# Questions at the Interface of Glutaredoxin 2

The target is glutaredoxin 2 from Psychrobacter, possibly one domain of it.

Target sequence: MYENNNVSTLRAHMIEEKPELGSSENFAKWWLLGTSGCHLCDIAEQLITQLQVVQRVTYEPVDIADFSEPLMMAFATTIPVVLTPTKRLDYPFSVLDLQRLL

Starting binder sequence: DDDDKVISPDEFFFFLEIYRTLPPEQLREPLKELLEKFRESGDFAEEAKIVDSLSPSEVKELMREVLKVAFRKMMRRIRRKKERKKKAAQ

In silico complex, binder last:
Amino acid sequence: MYENNNVSTLRAHMIEEKPELGSSENFAKWWLLGTSGCHLCDIAEQLITQLQVVQRVTYEPVDIADFSEPLMMAFATTIPVVLTPTKRLDYPFSVLDLQRLL
Amino acid sequence: DDDDKVISPDEFFFFLEIYRTLPPEQLREPLKELLEKFRESGDFAEEAKIVDSLSPSEVKELMREVLKVAFRKMMRRIRRKKERKKKAAQ
């Protein structure tokens, strides 16, 4: 039962730094981790939008520039990243890969 | 004024995509191009001299480290820009 602790621990650290992510509105959403100027993050958002045509999924864009440097650097070679409450998916991914997170 | 301006976001993500998708045997020339972005800052000056003597796996490891430094510089610049906008809006 330790596998989900890594995602859950990461999310807890992010909530410590950005408490609004822990709100009832945001906690259950997918979080799309990215930053401004990130073309791959725009592609990832387009893929989520494609999935939303056939699935009820909500997401919150999360700018990693808003985190402390140690937390931000955890994503240095992996953004865009999708975090669900229990799962993580790093780019590259397809719409099918995103559907598998559900 | 921004002496830590090594790489734009478009350039960073271009090299990151190359790093993620090409086999290590094809990363040497992209790594050299990436290292040129650091020429004025002096970062990786000694590594740049030895890239041709590195094995493909060593090239990939170095490219990962260079991308991490590039990412840090880019994100510090983005963060400063956001702080300036926030301050100007007050």

All structures and effects here are computed, the effects from interface scores; none was measured by experiment.

## Helix 4: the arginines and Phe71

What happens when two arginines on binder helix 4 lose their positive charge together? The substitutions are Arg76 to Tyr and Arg79 to Asp. Arg76 forms a salt bridge with target Glu69, and the side chain of Arg79 hydrogen-bonds to the backbone of target Ala65 and Phe67.

Result: the predicted effect is strongly negative, so the running best remains the starting design. The model finds no placement it trusts, leaving no new contacts to read. A likely factor is charge: Asp79 brings a negative charge towards a target surface that already holds Asp63, Asp66 and Glu69.

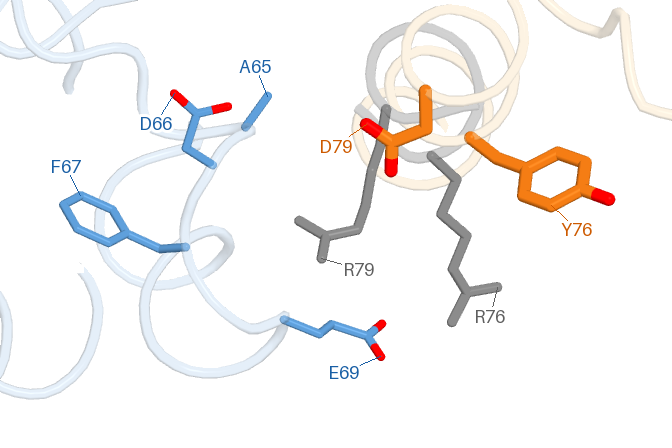
Arg76 to Tyr and Arg79 to Asp near target Ala65, Asp66, Phe67 and Glu69, with old side chains gray, new ones orange and target residues blue. Dashes in these pictures mark polar contacts in a single prediction; a bond that most other predictions lack is treated as absent in the text.

Can a long, charged side chain stand in for an aromatic one? The substitution is Phe71 to Arg, on helix 4. Phe71 sits against Ile64, Met72, Met73 and Ala76 of the target.

Result: a large negative effect is predicted, and the running best stands. Again there is no reliable placement. Arg probably suits this spot badly because its charge would have to leave water for a mostly hydrophobic surface.

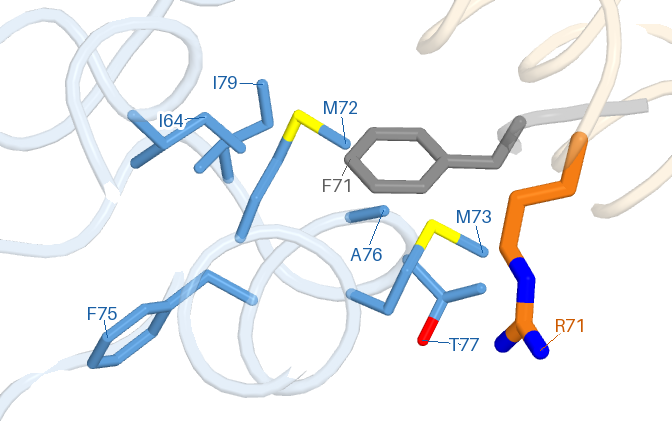
Phe71 to Arg, with target residues including Ile64, Met72, Met73 and Ala76.

If charge is the concern, does a smaller hydrophobic residue serve? The next design makes the substitution Phe71 to Ile, at the same four-residue contact.

Result: the predicted effect is again strongly negative. Ile71 still reaches Met73 and Ala76 but no longer touches Ile64 or Met72. The simplest inference is size: Ile is smaller than Phe and covers less of this surface.

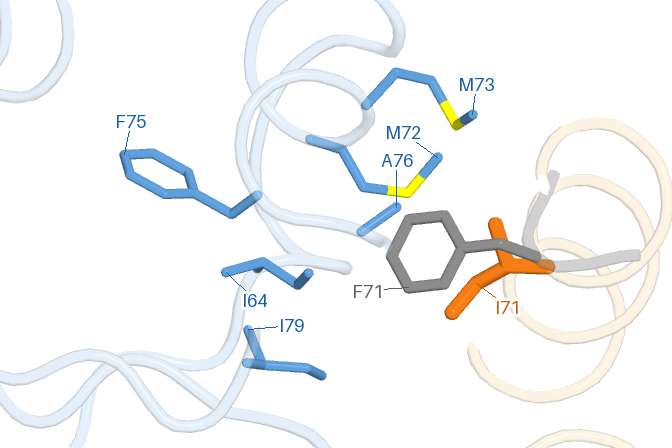
Phe71 to Ile, with target residues including Ile64, Met72, Met73 and Ala76.

## Helix 1 and its neighbours

What do two mild changes on helix 1 do? The substitutions are Glu11 to Gln, which removes a negative charge, and Glu17 to Asp, which keeps the charge on a shorter side chain. Glu11 has no lasting contact with the target; Glu17 only grazes Leu40.

Result: the predicted effect is positive, and both substitutions are carried forward in a new running best. Yet neither residue gains a contact, and Arg79 loses its hydrogen bonds to the backbone of Ala65 and Phe67. The contacts don't explain the gain, and the pair can't be separated.

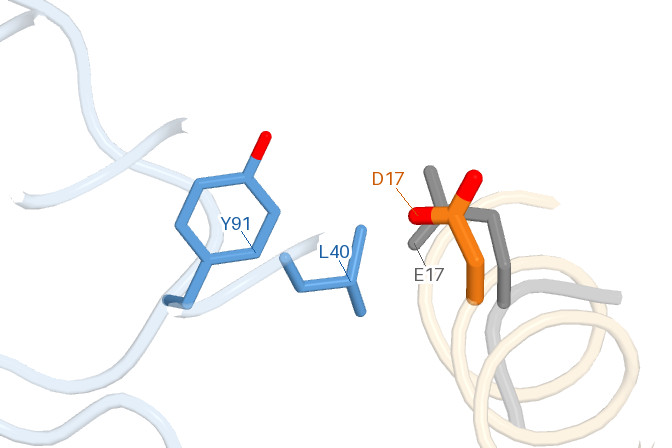
Glu17 to Asp, with target Leu40 and Tyr91.

Is it useful to trade two more helix 4 arginines for neutral side chains? The substitutions are Arg64 to Phe and Arg79 to Gln. Arg64 lightly brushes target Thr77, while Arg79 now rests against Ala65.

Result: the predicted effect is negative, though not among the largest. Phe64 makes a fuller contact with Thr77, and the Gln79 side chain hydrogen-bonds to the backbone of Ala65. Added contacts evidently do not guarantee a better prediction. Loss of positive charge near an acidic surface may contribute, but the design doesn't show which substitution matters.

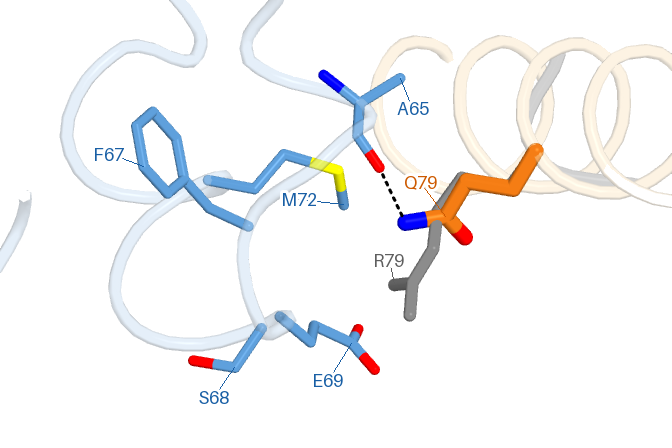
Arg79 to Gln, with target residues including Ala65, Phe67 and Glu69.

How much does one added hydroxyl matter? The substitutions are Phe13 to Tyr on helix 1 and Arg84 to Lys on helix 4. Phe13 lies against target Gly37, Cys38 and Ile79; Arg84 has no lasting contact.

Result: the predicted effect is strongly negative. Tyr13 keeps all three neighbours, Lys84 gains none, and Met75 loses its contact with Ile64. Tyr's extra polar group may fit poorly among these neighbours, but the contact list alone doesn't account for so large a drop.

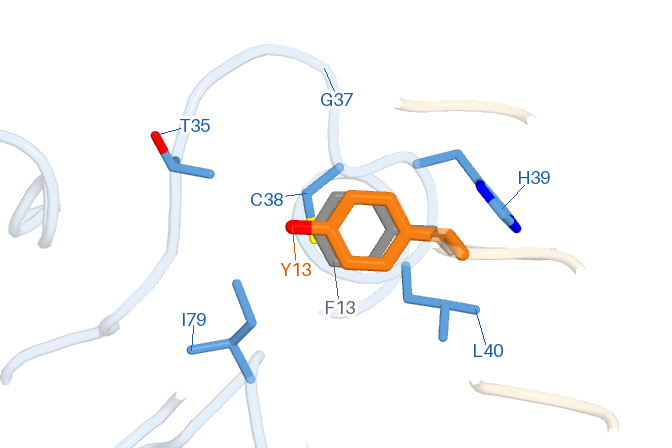
Phe13 to Tyr, with target residues including Gly37, Cys38, Leu40 and Ile79.

## Helix 4 against the target's acidic side

Does the salt bridge from Arg72 earn its place? The substitution is Arg72 to Ala, made alone. Arg72 touches Glu69 and Met73, and pairs its charge with Glu69.

Result: the predicted effect is close to neutral, and the running best is kept. Ala72 retains only the contact with Met73. The salt bridge therefore seems to add little, perhaps because bringing charged groups out of water costs about as much as their pairing returns.

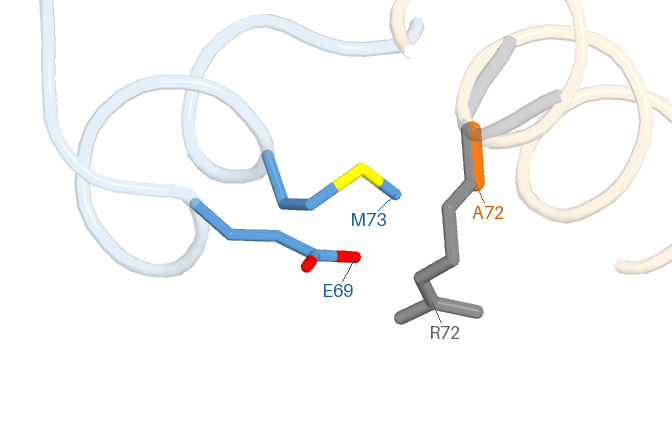
Arg72 to Ala, with target Glu69 and Met73.

What if Ala replaces one residue on each helix? The substitutions are Pro9 to Ala and Arg76 to Ala. Pro9 touches target Gly37, and Arg76 forms its salt bridge with Glu69.

Result: there is no clear predicted effect, so neither substitution is adopted. Ala9 still meets Gly37, Ala76 has no lasting contact, and Phe13 loses Gly37. As a pair these losses look tolerable, though opposing effects could be hidden.

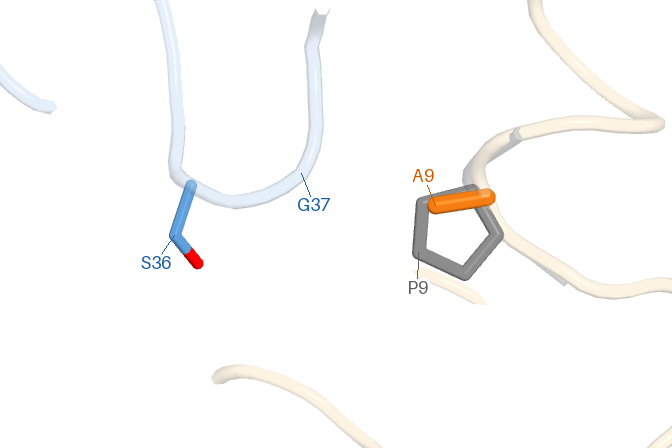
Pro9 to Ala, with target Ser36 and Gly37.

Could a larger aromatic ring fill the Phe71 site? The substitutions are Phe71 to Trp and Arg72 to Asn. Phe71 still lies against Ile64, Met72, Met73 and Ala76; Arg72 touches Met73 and pairs with Glu69.

Result: the predicted effect is strongly negative, without a dependable placement. Trp is bulkier than Phe and may not fit, but Asn72 changes at the same time, so the cause stays open.

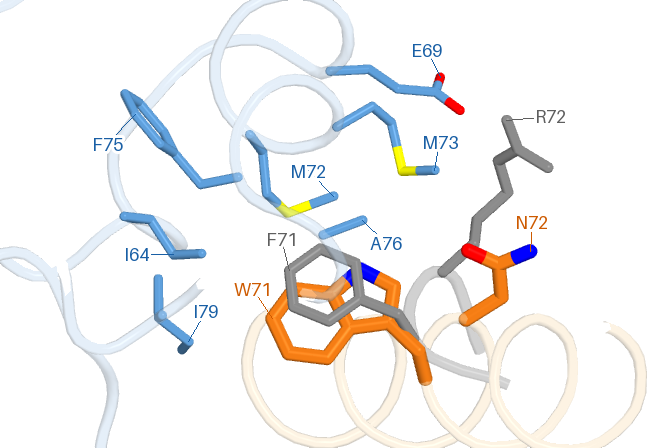
Phe71 to Trp and Arg72 to Asn, with target residues including Ile64, Glu69, Met72 and Met73.

What does adding two negative charges do? The substitutions are Arg76 to Glu and Ile78 to Glu. Arg76 pairs with Glu69, and Ile78 lightly meets Thr35, Ser36 and Ala65.

Result: a strongly negative effect is predicted. Neither Glu has a lasting contact. Nearby, Met75 loses Ile64, Arg79 loses Ala65 and Lys82 loses its salt bridge with Asp66. Repulsion between the new charges and the target's acidic residues is a reasonable inference.

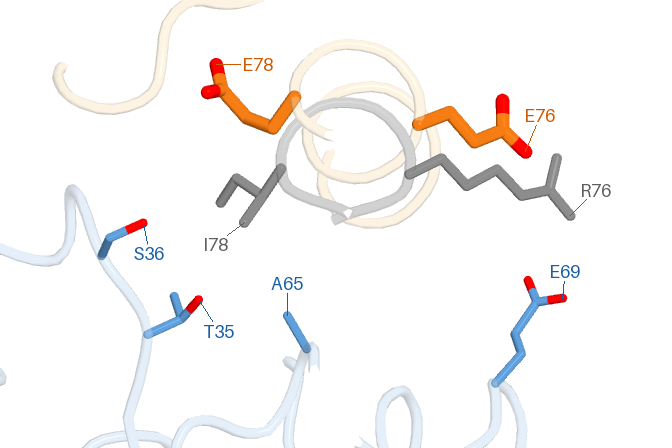
Arg76 to Glu and Ile78 to Glu, with target Thr35, Ser36, Ala65 and Glu69.

And if Trp71 comes with a different partner? The substitutions are Phe71 to Trp and Ile78 to Phe. Their starting contacts are the hydrophobic group around Met72 for Phe71 and the light touch on Thr35, Ser36 and Ala65 for Ile78.

Result: the predicted effect is strongly negative, and the placement is again unreliable. Both substitutions add bulk, which may be too much here, but neither can be blamed alone.

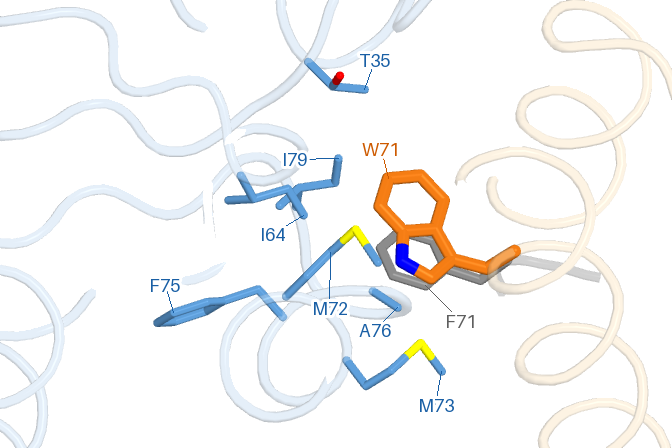
Phe71 to Trp, with target residues including Thr35, Ile64, Met72 and Met73.

Can Met75 become polar? The substitutions are Lys68 to Ser and Met75 to Gln. Lys68 grazes Met73, Ala76 and Thr77, while Met75 nestles against Thr35, Ile64, Ala65 and Met72.

Result: a large negative effect is predicted, with no trustworthy placement. Gln is a poorer match than Met for hydrophobic neighbours such as Ile64 and Met72, a plausible reason, though Ser68 may share in the loss.

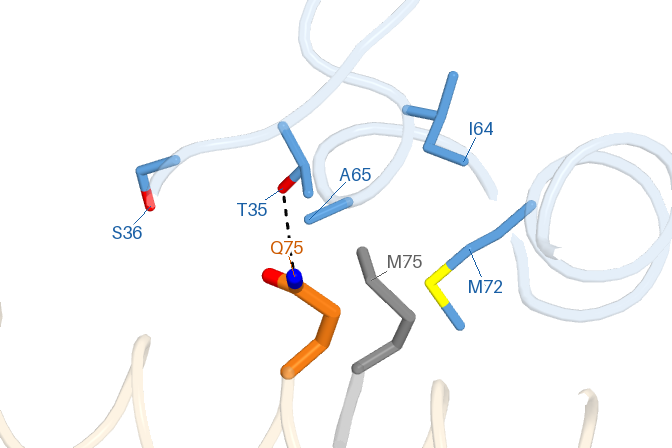
Met75 to Gln, with target Thr35, Ser36, Ile64, Ala65 and Met72.

## Helix 1 at the Cys38 loop

Does Phe13 need its ring, or only its hydrophobic character? The substitutions are Phe13 to Met and, on helix 4, Lys82 to Tyr. Phe13 touches Gly37, Cys38 and Ile79; Lys82 forms salt bridges with Asp63 and Asp66.

Result: the predicted effect is strongly negative, and no placement can be relied on. Met lacks the aromatic ring and Tyr82 lacks the positive charge; either loss could matter.

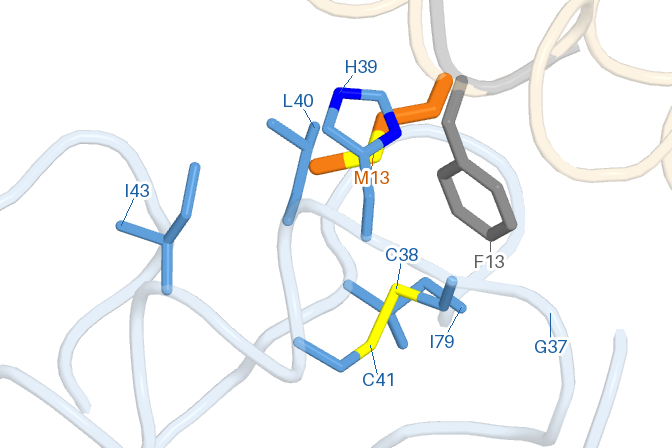
Phe13 to Met, laid onto the earlier design's pose, with target residues including Gly37, Cys38, Leu40 and Ile79.

What happens if proline moves one place along the start of helix 1? The substitutions are Pro9 to Thr and Asp10 to Pro. Pro9 touches Gly37, which Asp10 only grazes.

Result: the predicted effect is positive, and both substitutions join the running best. Thr9 keeps Gly37, Pro10 has no lasting contact, and Phe13 loses Gly37. The contacts don't explain the improvement, and credit can't be divided within the pair.

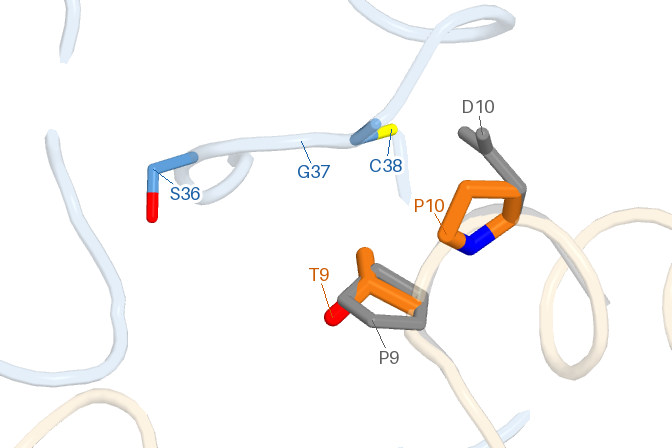
Pro9 to Thr and Asp10 to Pro, with target Ser36, Gly37 and Cys38.

Can Glu use the exposed backbone near Cys38? The substitutions are Phe13 to Glu and Arg72 to Ser. Phe13 now touches Thr35, Cys38, Leu40 and Ile79; Arg72 meets Met73 and pairs with Glu69.

Result: the predicted effect is strongly negative. The Glu13 side chain does hydrogen-bond to the backbone of His39 and Leu40, but contact with Thr35 and Ile79 is gone. Ser72 keeps only Met73, Thr9 loses Gly37, and Arg76 loses its salt bridge. Placing a charge where an aromatic ring sat probably costs more than the new hydrogen bonds return.

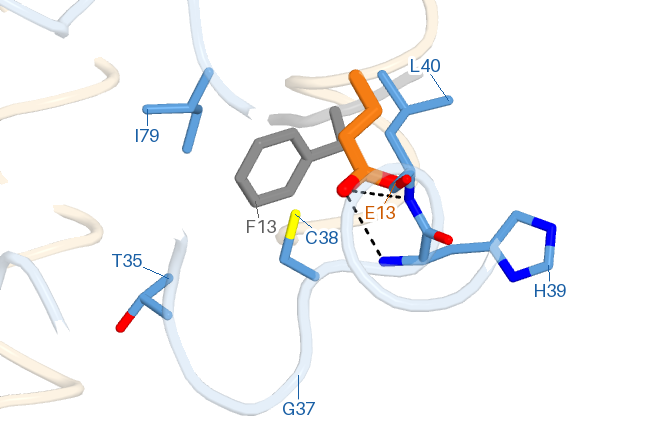
Phe13 to Glu, with target residues including Thr35, Cys38, His39 and Leu40.

Does Arg20 need its charge? The substitution is Arg20 to Gln, made alone on helix 1. The Arg20 side chain hydrogen-bonds to the backbone of Thr78 and Ile79.

Result: the predicted effect is positive, and Gln20 is carried forward. Its side chain hydrogen-bonds to the backbone of Thr77 and Ile79. Elsewhere, Phe13 regains Gly37, Leu16 reaches Leu40 and Tyr19 reaches Thr77. A neutral polar side chain can apparently do this job without a full charge.

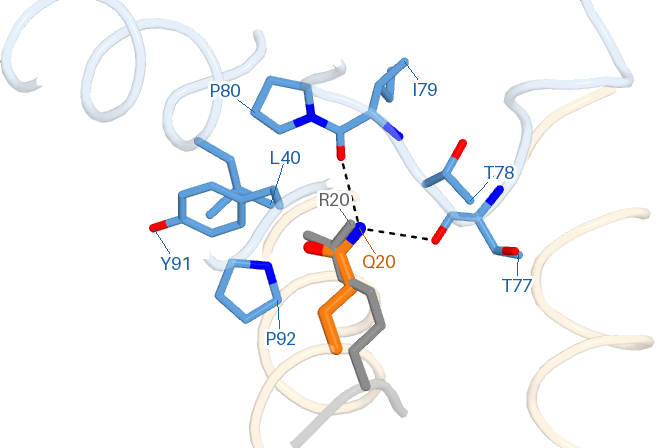
Arg20 to Gln, with target residues including Thr77, Thr78, Ile79 and Tyr91.

## The Thr77 edge

Would a hydrophobic side chain at position 64 help near Thr77? The substitution is Arg64 to Ile, on helix 4, where Arg64 only skims Thr77.

Result: the predicted effect is roughly neutral, and Arg64 stays. Ile64 skims Thr77 much as before, while Leu67 gains contact with it. So small a change at the edge fits a small effect.

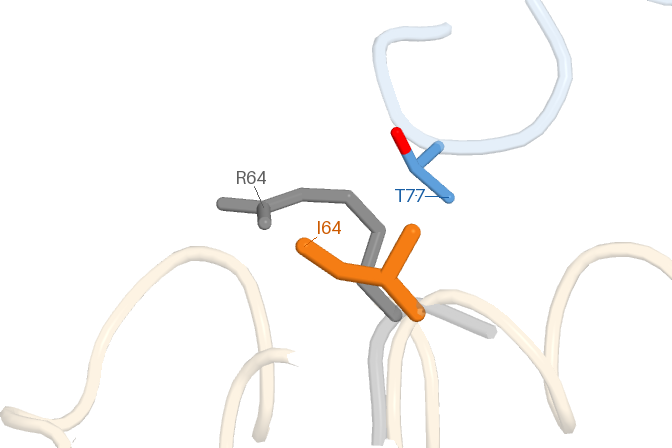
Arg64 to Ile, with target Thr77.

## The overall best and what the target wants

The overall best is the running best with Thr9, Pro10, Gln11, Asp17 and Gln20, predicted to be far better than the starting design.

Final binder sequence: DDDDKVISTPQFFFFLDIYQTLPPEQLREPLKELLEKFRESGDFAEEAKIVDSLSPSEVKELMREVLKVAFRKMMRRIRRKKERKKKAAQ

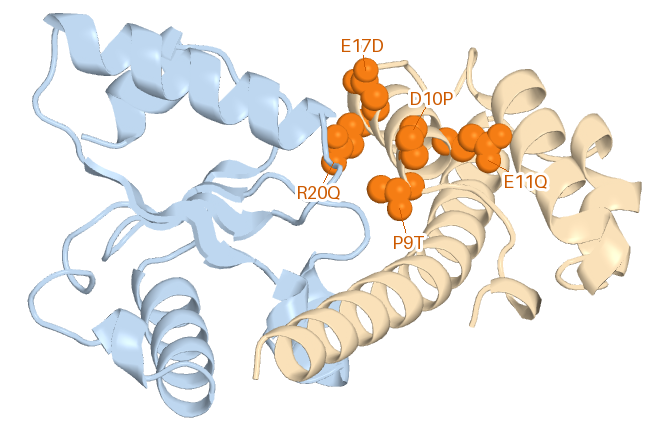
The whole final complex, target pale blue and binder pale orange, with side chains that differ from the start shown as orange spheres.

The predictions favor two hydrophobic anchors. Phe71 faces Ile64, Met72, Met73 and Ala76, and both single substitutions, to Arg and to Ile, are strongly unfavorable; Trp also fares badly, but only in pairs. Phe13 serves the loop around Cys38, together with Ile79. Tyr, Met and Glu all do poorly there, though always with a partner substitution. Met75 likewise seems best left hydrophobic, with the same caution.

At position 20, the predictions favor a neutral polar side chain that hydrogen-bonds to the backbone near Thr77 and Ile79. Facing Asp63, Asp66 and Glu69, they favor avoiding added negative charge and keeping Arg79 and Lys82, although no design tests either alone. Not every salt bridge is essential: Arg72 can become Ala with little predicted change, and Arg76 can too, at least alongside Ala9. Position 64 also tolerates Ile. At the start of helix 1, Thr9 with Pro10 is favored as a pair, as is Gln11 with Asp17, for reasons the contacts leave open.